# Nanobody design against shikimate kinase

Target, shikimate kinase from Eubacteriales: MAVDKHLFLIGMQGCGKSSLGKRTAKETGVPFADTDAMVAQSAGGTVNEFFEKYGEETFRRAETNALAALTYARPMIISTGGGTVLNPVNRHIMRSWGTIVLIDRPLEDILSDIKLDRRPTLRDGGLAEVERVYHERLPIYRDLADITLRNDQGYHMAVYILTRLVRERL

Starting nanobody, numbered sequentially along the chain: QVQLQESGGGLVQAGGSLRLSCAASGTIFSTIDVGWYRQAPGKEREFVATILRNGNTEYADSVKGRFTISRDNAKNTVYLQMNSLKPEDTAVYYCAVLLLGGIAHIYWGQGTQVTVSS

Backbone model:
Amino acid sequence: MAVDKHLFLIGMQGCGKSSLGKRTAKETGVPFADTDAMVAQSAGGTVNEFFEKYGEETFRRAETNALAALTYARPMIISTGGGTVLNPVNRHIMRSWGTIVLIDRPLEDILSDIKLDRRPTLRDGGLAEVERVYHERLPIYRDLADITLRNDQGYHMAVYILTRLVRERL
Amino acid sequence: QVQLQESGGGLVQAGGSLRLSCAASGTIFSTIDVGWYRQAPGKEREFVATILRNGNTEYADSVKGRFTISRDNAKNTVYLQMNSLKPEDTAVYYCAVLLLGGIAHIYWGQGTQVTVSS
Repeated sequence: MAVDKHLFLIGMQGCGKSSLGKRTAKETGVPFADTDAMVAQSAGGTVNEFFEKYGEETFRRAETNALAALTYARPMIISTGGGTVLNPVNRHIMRSWGTIVLIDRPLEDILSDIKLDRRPTLRDGGLAEVERVYHERLPIYRDLADITLRNDQGYHMAVYILTRLVRERL
Repeated sequence: QVQLQESGGGLVQAGGSLRLSCAASGTIFSTIDVGWYRQAPGKEREFVATILRNGNTEYADSVKGRFTISRDNAKNTVYLQMNSLKPEDTAVYYCAVLLLGGIAHIYWGQGTQVTVSS
């Protein structure tokens, strides 16, 4: 019997994972967690603060720990950081404990509204770094995902689609 | 890739009737739910009716009792029978399919204009 317990949201920074996941959780009554928010709270509430205080390697360990801690909880929607998929341990956890949904937002849309000052790994390279990371990671996201949600039809349609996925899978 | 083609729109006087058709191709028709949406100028696209693959139907409150959605699986076609039409029903009507397979996405037809004269 496959364990189809959680719904993990993956994708680029700025793709809508947290906002869509949070709204969908509200619409369906399913719990919501955001692993970046969980890690950030241990250092004063932001990912930038965590990075400045503890560095990237500690952040990545905390990220895996947050993800692993959620696996035993009730079925929920879990928003993950953009880089979560780069660690094979995280990929294994997600494949083992739920359905992986890629929130696939067009690069042009991401570039139009991403808030780089809140993204330590992208902040220094500007929009050119966002574009480079997008192209580097998209094949990884697409290979890992069980389902791709194309977030190119507006916020309300993306929420509707994700709500239907939650109701059918959780 | 699924393709949807609407037909049957036109100009009708208030109180009149129209029947819209949505022909679907590029998918196994018996496995899809099909909906109708509409969009008036300057307004957001809004839900009208849906018919599930099992035949169950749902309607927006504004059209209940006046509109009937049905499907003909032999013709891969969904119909929207619109009776007692009102000027506020004037809009472009779109059929839509939500596919939740490997790509979760809403597919739309090109739309058909319905104009209800007062």

All structures and outcomes described here are predictions from a structural model and have not been verified by measurement.

## CDR3 along the target's strand and helix

The first variant, H105Y, ranked above the starting design in predicted binding. His105, in the binder's CDR3, had rested against the target's Arg150 and Gln153 and hydrogen-bonded to Gln153. Tyrosine kept that packing and reached Asp152, to which it hydrogen-bonded instead. The binder's Arg53 also gained a salt bridge to the target's Glu168. H105Y became the baseline.

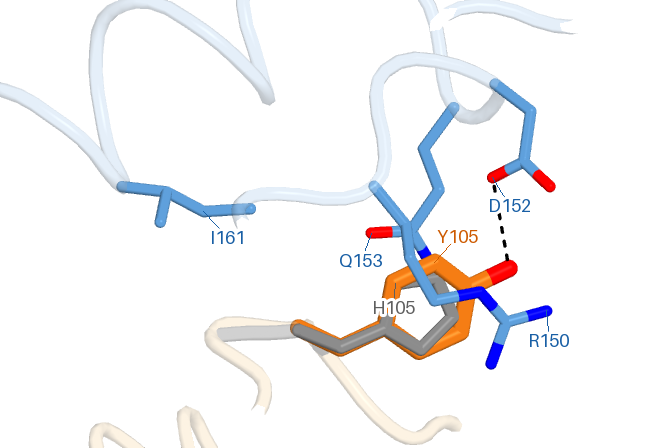
H105Y beside the target's Arg150, Asp152 and Gln153, with the old side chain in gray, the new one in orange and target residues in blue. Here and below, any dashes link polar atoms that lie close in one sampled model; the text follows the consensus of the predictions, so the two can differ.

With A104L and Y105R together, predicted binding deteriorated sharply. Leucine kept alanine's backbone hydrogen bond to the target's Thr148, added another to Arg150, and touched Ile147, Ile161 and Leu165. Arginine formed a salt bridge with the target's Asp152, but the binder's Leu100 and Ile106 each lost a hydrophobic contact. This variant could not apportion the blame.

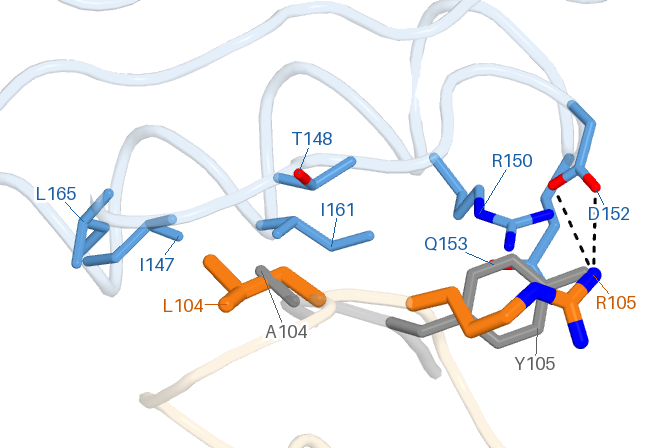
A104L and Y105R with the target's Ile147, Arg150, Asp152, Ile161 and Leu165.

Next came L98V with L100G, which badly hurt modelled binding. Valine lost leucine's reach to the target's Tyr160, while glycine gave up the packing on Arg164, Leu165 and Glu168. Shortening both CDR3 side chains probably left too little of this helix covered.

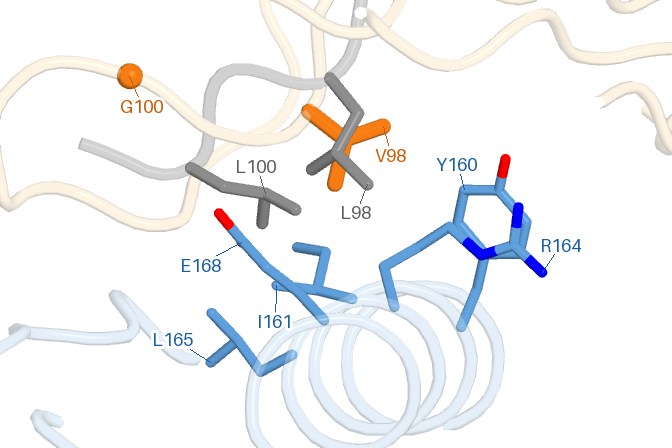
L98V and L100G with the target's Tyr160, Ile161, Arg164, Leu165 and Glu168.

I106W came out about level with the baseline in the predictions. Like isoleucine, tryptophan lay against the target's Met157, Tyr160 and Ile161 and made a backbone hydrogen bond to Gln153. It added packing on Gln153 and a hydrogen bond to the Met157 backbone, without evident benefit, so Ile106 stayed.

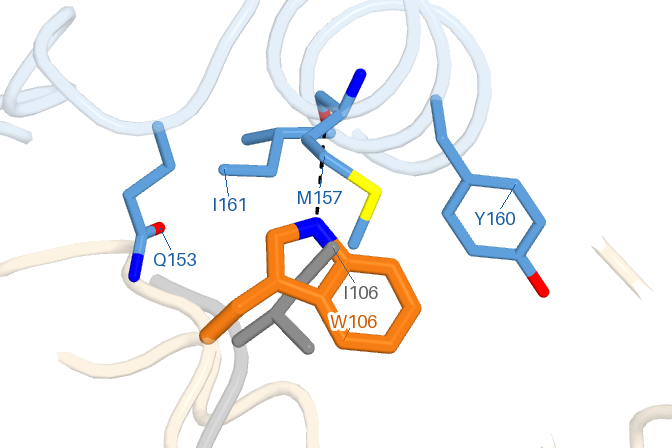
I106W with the target's Gln153, Met157, Tyr160 and Ile161.

With G102R, predicted binding improved. The contacts did not explain why: arginine kept glycine's backbone hydrogen bond to the target's Thr148, and the binder's Arg53 lost its salt bridge to Glu168. Replacing a flexible glycine may have steadied CDR3 against the target's strand. The baseline now carried H105Y and G102R.

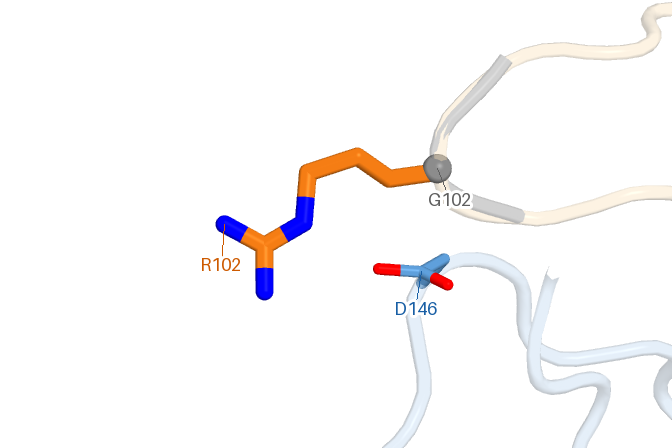
G102R near the target's Asp146.

L98F did considerable harm to modelled binding. Leucine had nestled against the target's Tyr160, Ile161 and Arg164, whereas phenylalanine only grazed Arg164. The binder's Asp33 also ended up near the target's like-charged Glu168. The rigid ring probably did not fit and shifted its surroundings.

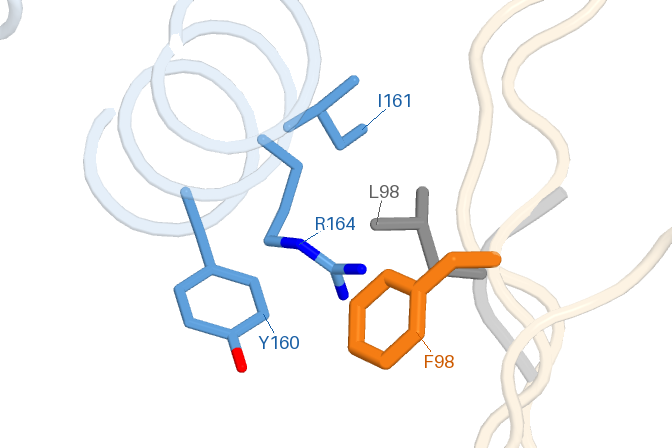
L98F with the target's Tyr160, Ile161 and Arg164.

## The Arg150–Gln153 patch and the neighboring helix

The predictions placed Y105R, on its own, far below the baseline. Arginine replaced tyrosine's hydrogen bond to the target's Asp152 with a salt bridge, but brought a positive charge close to Arg150, with which the binder's Ile103 lost contact. Repulsion may have outweighed the new pairing, and this change could have accounted for the earlier drop alongside A104L.

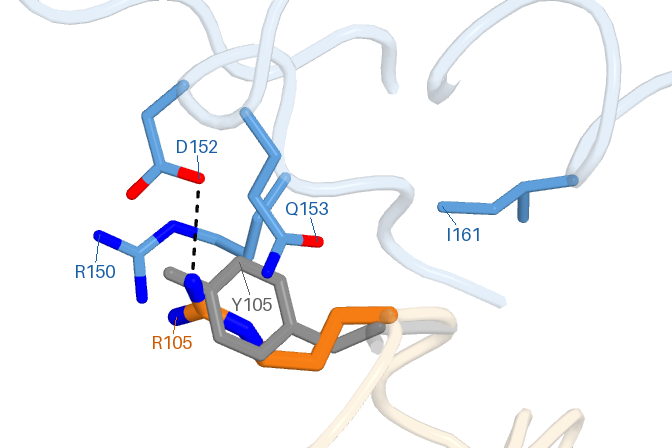
Y105R with the target's Arg150, Asp152 and Gln153.

With the opposite charge, Y105D, predicted binding also fell steeply. Aspartate touched the target's Arg150 and hydrogen-bonded to Gln153, but sat near the negative Asp152, tyrosine's former partner. Because this patch presents both charges, either kind of charged side chain apparently met a repelling neighbor.

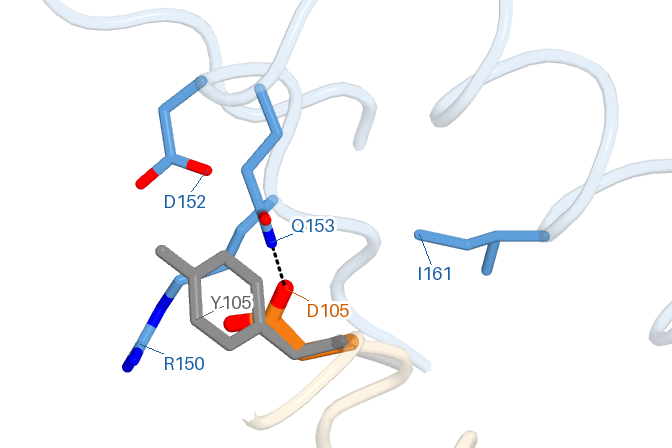
Y105D with the target's Arg150, Asp152 and Gln153.

Restoring histidine with Y105H weakened modelled binding. It hydrogen-bonded to both Asp152 and Gln153 on the target, but lacked tyrosine's packing on Asp152. The coverage of the larger ring seemed to matter more than an extra hydrogen bond.

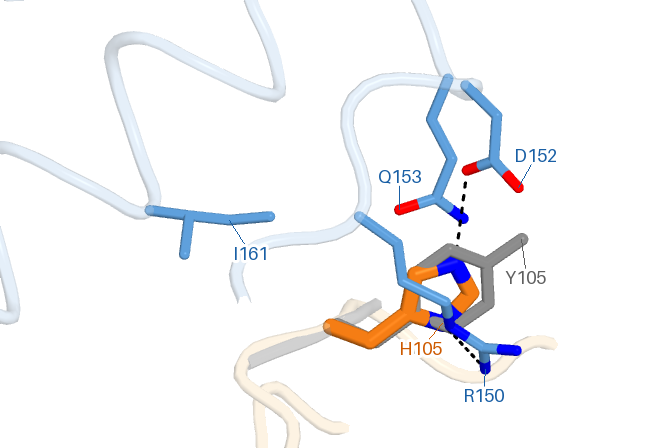
Y105H with the target's Arg150, Asp152 and Gln153.

L100Y with I106K ranked far below the baseline in predicted binding. The model could not place this variant reliably, so its contacts were unknown. The changes replaced two aliphatic side chains on the target's helix with a bulky ring and a charge, and either could have been responsible.

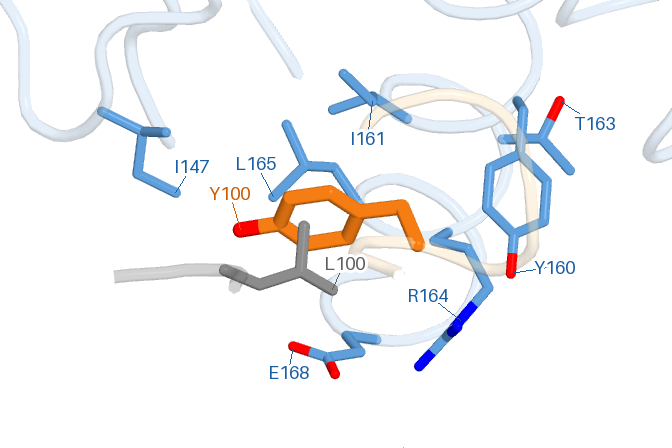
L100Y, with the variant laid onto the baseline's pose, near the target's Arg164, Leu165 and Glu168.

With Y105N, predicted binding declined. Asparagine touched the target's Arg150 and hydrogen-bonded to Gln153, but lost tyrosine's contacts with Asp152. Both neutral replacements cost less than the charged ones, yet neither matched tyrosine, suggesting that size mattered here as well as neutrality.

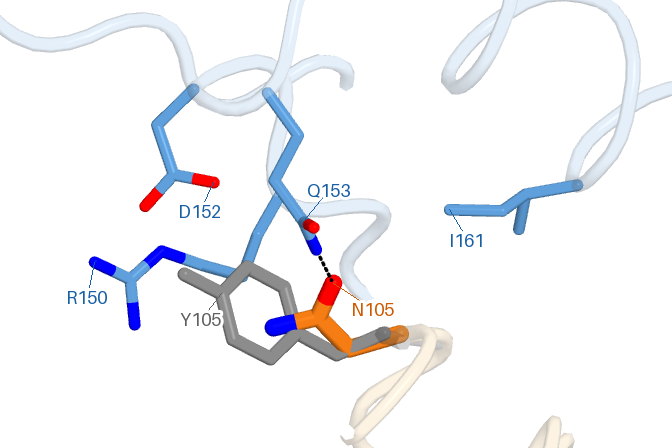
Y105N with the target's Arg150, Asp152 and Gln153.

## Around the target's Tyr160 and Arg164

L100T hurt modelled binding. Threonine kept contact with the target's Leu165 and hydrogen-bonded to Glu168, but gave up leucine's packing on Arg164 and Glu168. Those charged residues have nonpolar stems, which leucine probably covered to better effect.

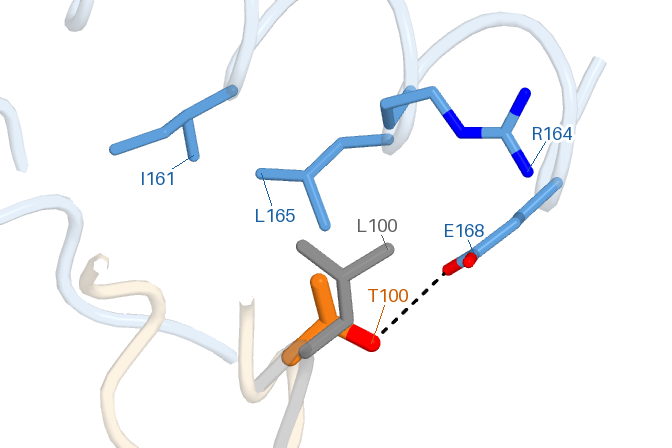
L100T with the target's Arg164, Leu165 and Glu168.

D33L, in CDR1, fell below the baseline in the predictions. Aspartate had formed a salt bridge with the target's Arg164, whereas leucine merely leaned against it. Other contacts shifted too, but the lost charge pairing was the simplest explanation.

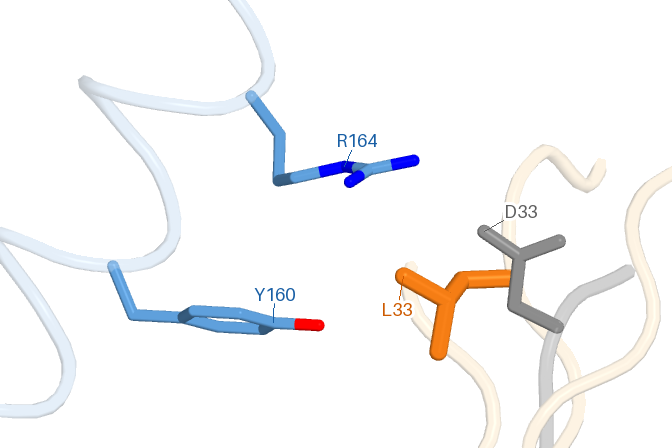
D33L with the target's Tyr160 and Arg164.

With L52S and I106W together, predicted binding improved. In CDR2, Leu52 had made no lasting contact, and serine only brushed the target's Tyr160. Tryptophan kept isoleucine's contacts and again hydrogen-bonded to the target's Met157 backbone. The binder's Asp33 gained packing and a hydrogen bond with Tyr160, and its framework Tyr37 bonded to the target's His156, while Leu98 and Leu100 of CDR3 lost some packing.

I106W alone had been neutral on an earlier baseline and L52S was never tested alone, so the gain could be credited only to the pair. Both changes joined the baseline.

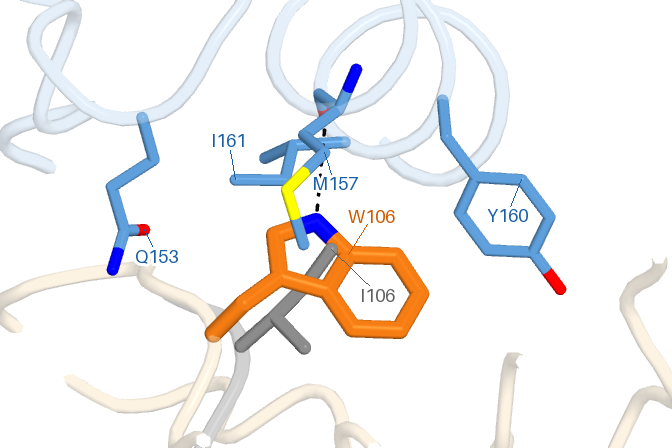
I106W with the target's Gln153, Met157, Tyr160 and Ile161.

## CDR3 side chains around the target's Ile161

The combination of L100F and A104L weakened modelled binding. Phenylalanine rested on the target's Arg164, as Leu100 had. The new Leu104 kept alanine's backbone bonds to Thr148 and Arg150 and extended its packing from Ile161 to Ile147 and Leu165. Meanwhile, the binder's Arg102 lost a hydrogen bond to the target's Arg142 backbone, and its Arg53 lost packing on Arg164.

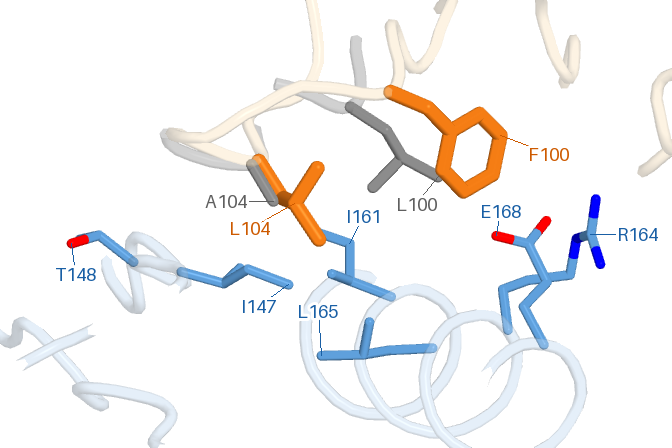
A104L and L100F with the target's Ile147, Ile161, Arg164 and Leu165.

A104L alone also ranked below the baseline in predicted binding, leaving the effect of L100F uncertain. Leucine again added packing on the target's Ile147 and Leu165 and kept both backbone bonds. The contacts did not explain the loss, though the space between strand and helix may have been too tight for it.

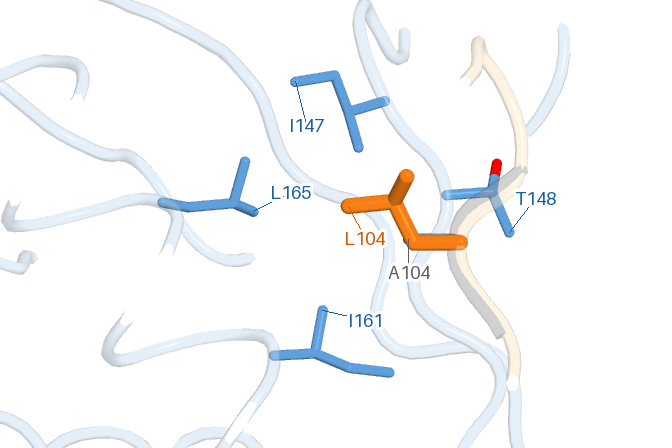
A104L with the target's Ile147, Thr148, Ile161 and Leu165.

With W106L, predicted binding deteriorated sharply. Leucine kept the backbone bond to the target's Gln153 and touched Met157, but lost tryptophan's packing on Tyr160 and Ile161 and its bond to the Met157 backbone. The binder's Asp33 and Tyr37 also lost their bonds to Tyr160 and His156. Since isoleucine had once matched tryptophan, reaching across the helix probably mattered more than bulk itself.

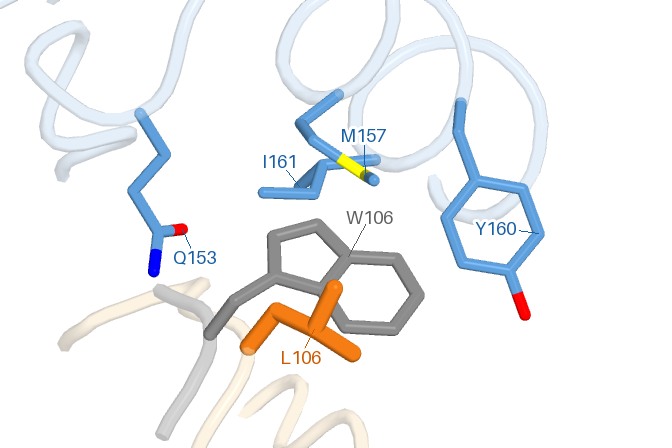
W106L with the target's Gln153, Met157, Tyr160 and Ile161.

## What the target wants from a binder

The best design carried L52S, G102R, H105Y and W106 in place of the original isoleucine. It ranked far above the start in predicted binding, with a confidently modelled interface.

Its sequence: QVQLQESGGGLVQAGGSLRLSCAASGTIFSTIDVGWYRQAPGKEREFVATISRNGNTEYADSVKGRFTISRDNAKNTVYLQMNSLKPEDTAVYYCAVLLLGRIAYWYWGQGTQVTVSS

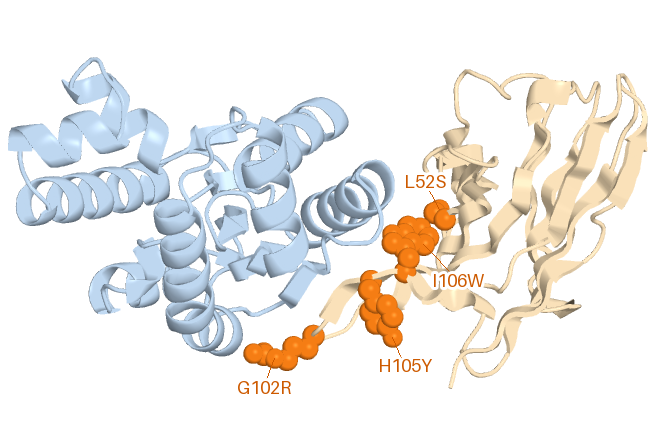
The final complex, with the target in pale blue, the binder in pale orange and the side chains that differ from the start as orange spheres.

The predictions favored a CDR3 that paired backbone to backbone with the target's Thr148 and Arg150, through binder positions 102 and 104. Alanine was preferred to leucine at 104. Arginine was preferred to glycine at 102, and in the final model it also bonded to the target's backbone at Arg142 and Ala145. At binder position 105, the large, neutral tyrosine did best, although it ultimately retained only its packing on the target's Arg150.

On the target's helix, the predictions favored hydrophobic cover for Met157, Tyr160, Ile161 and the stem of Arg164, supplied by the binder's Leu98, Leu100 and Trp106, with Ser52 accompanying the tryptophan. They also favored aspartate at binder position 33, which paired with the target's Arg164 and hydrogen-bonded to Tyr160.

The changes to avoid, by the same predictions, were either charge at binder position 105, phenylalanine at 98, leucine at 33, 104 or 106, and shorter side chains at 100, alone or together with 98. Added contacts were an unreliable guide, as several variants gained a hydrogen bond, salt bridge or packing and still ranked lower.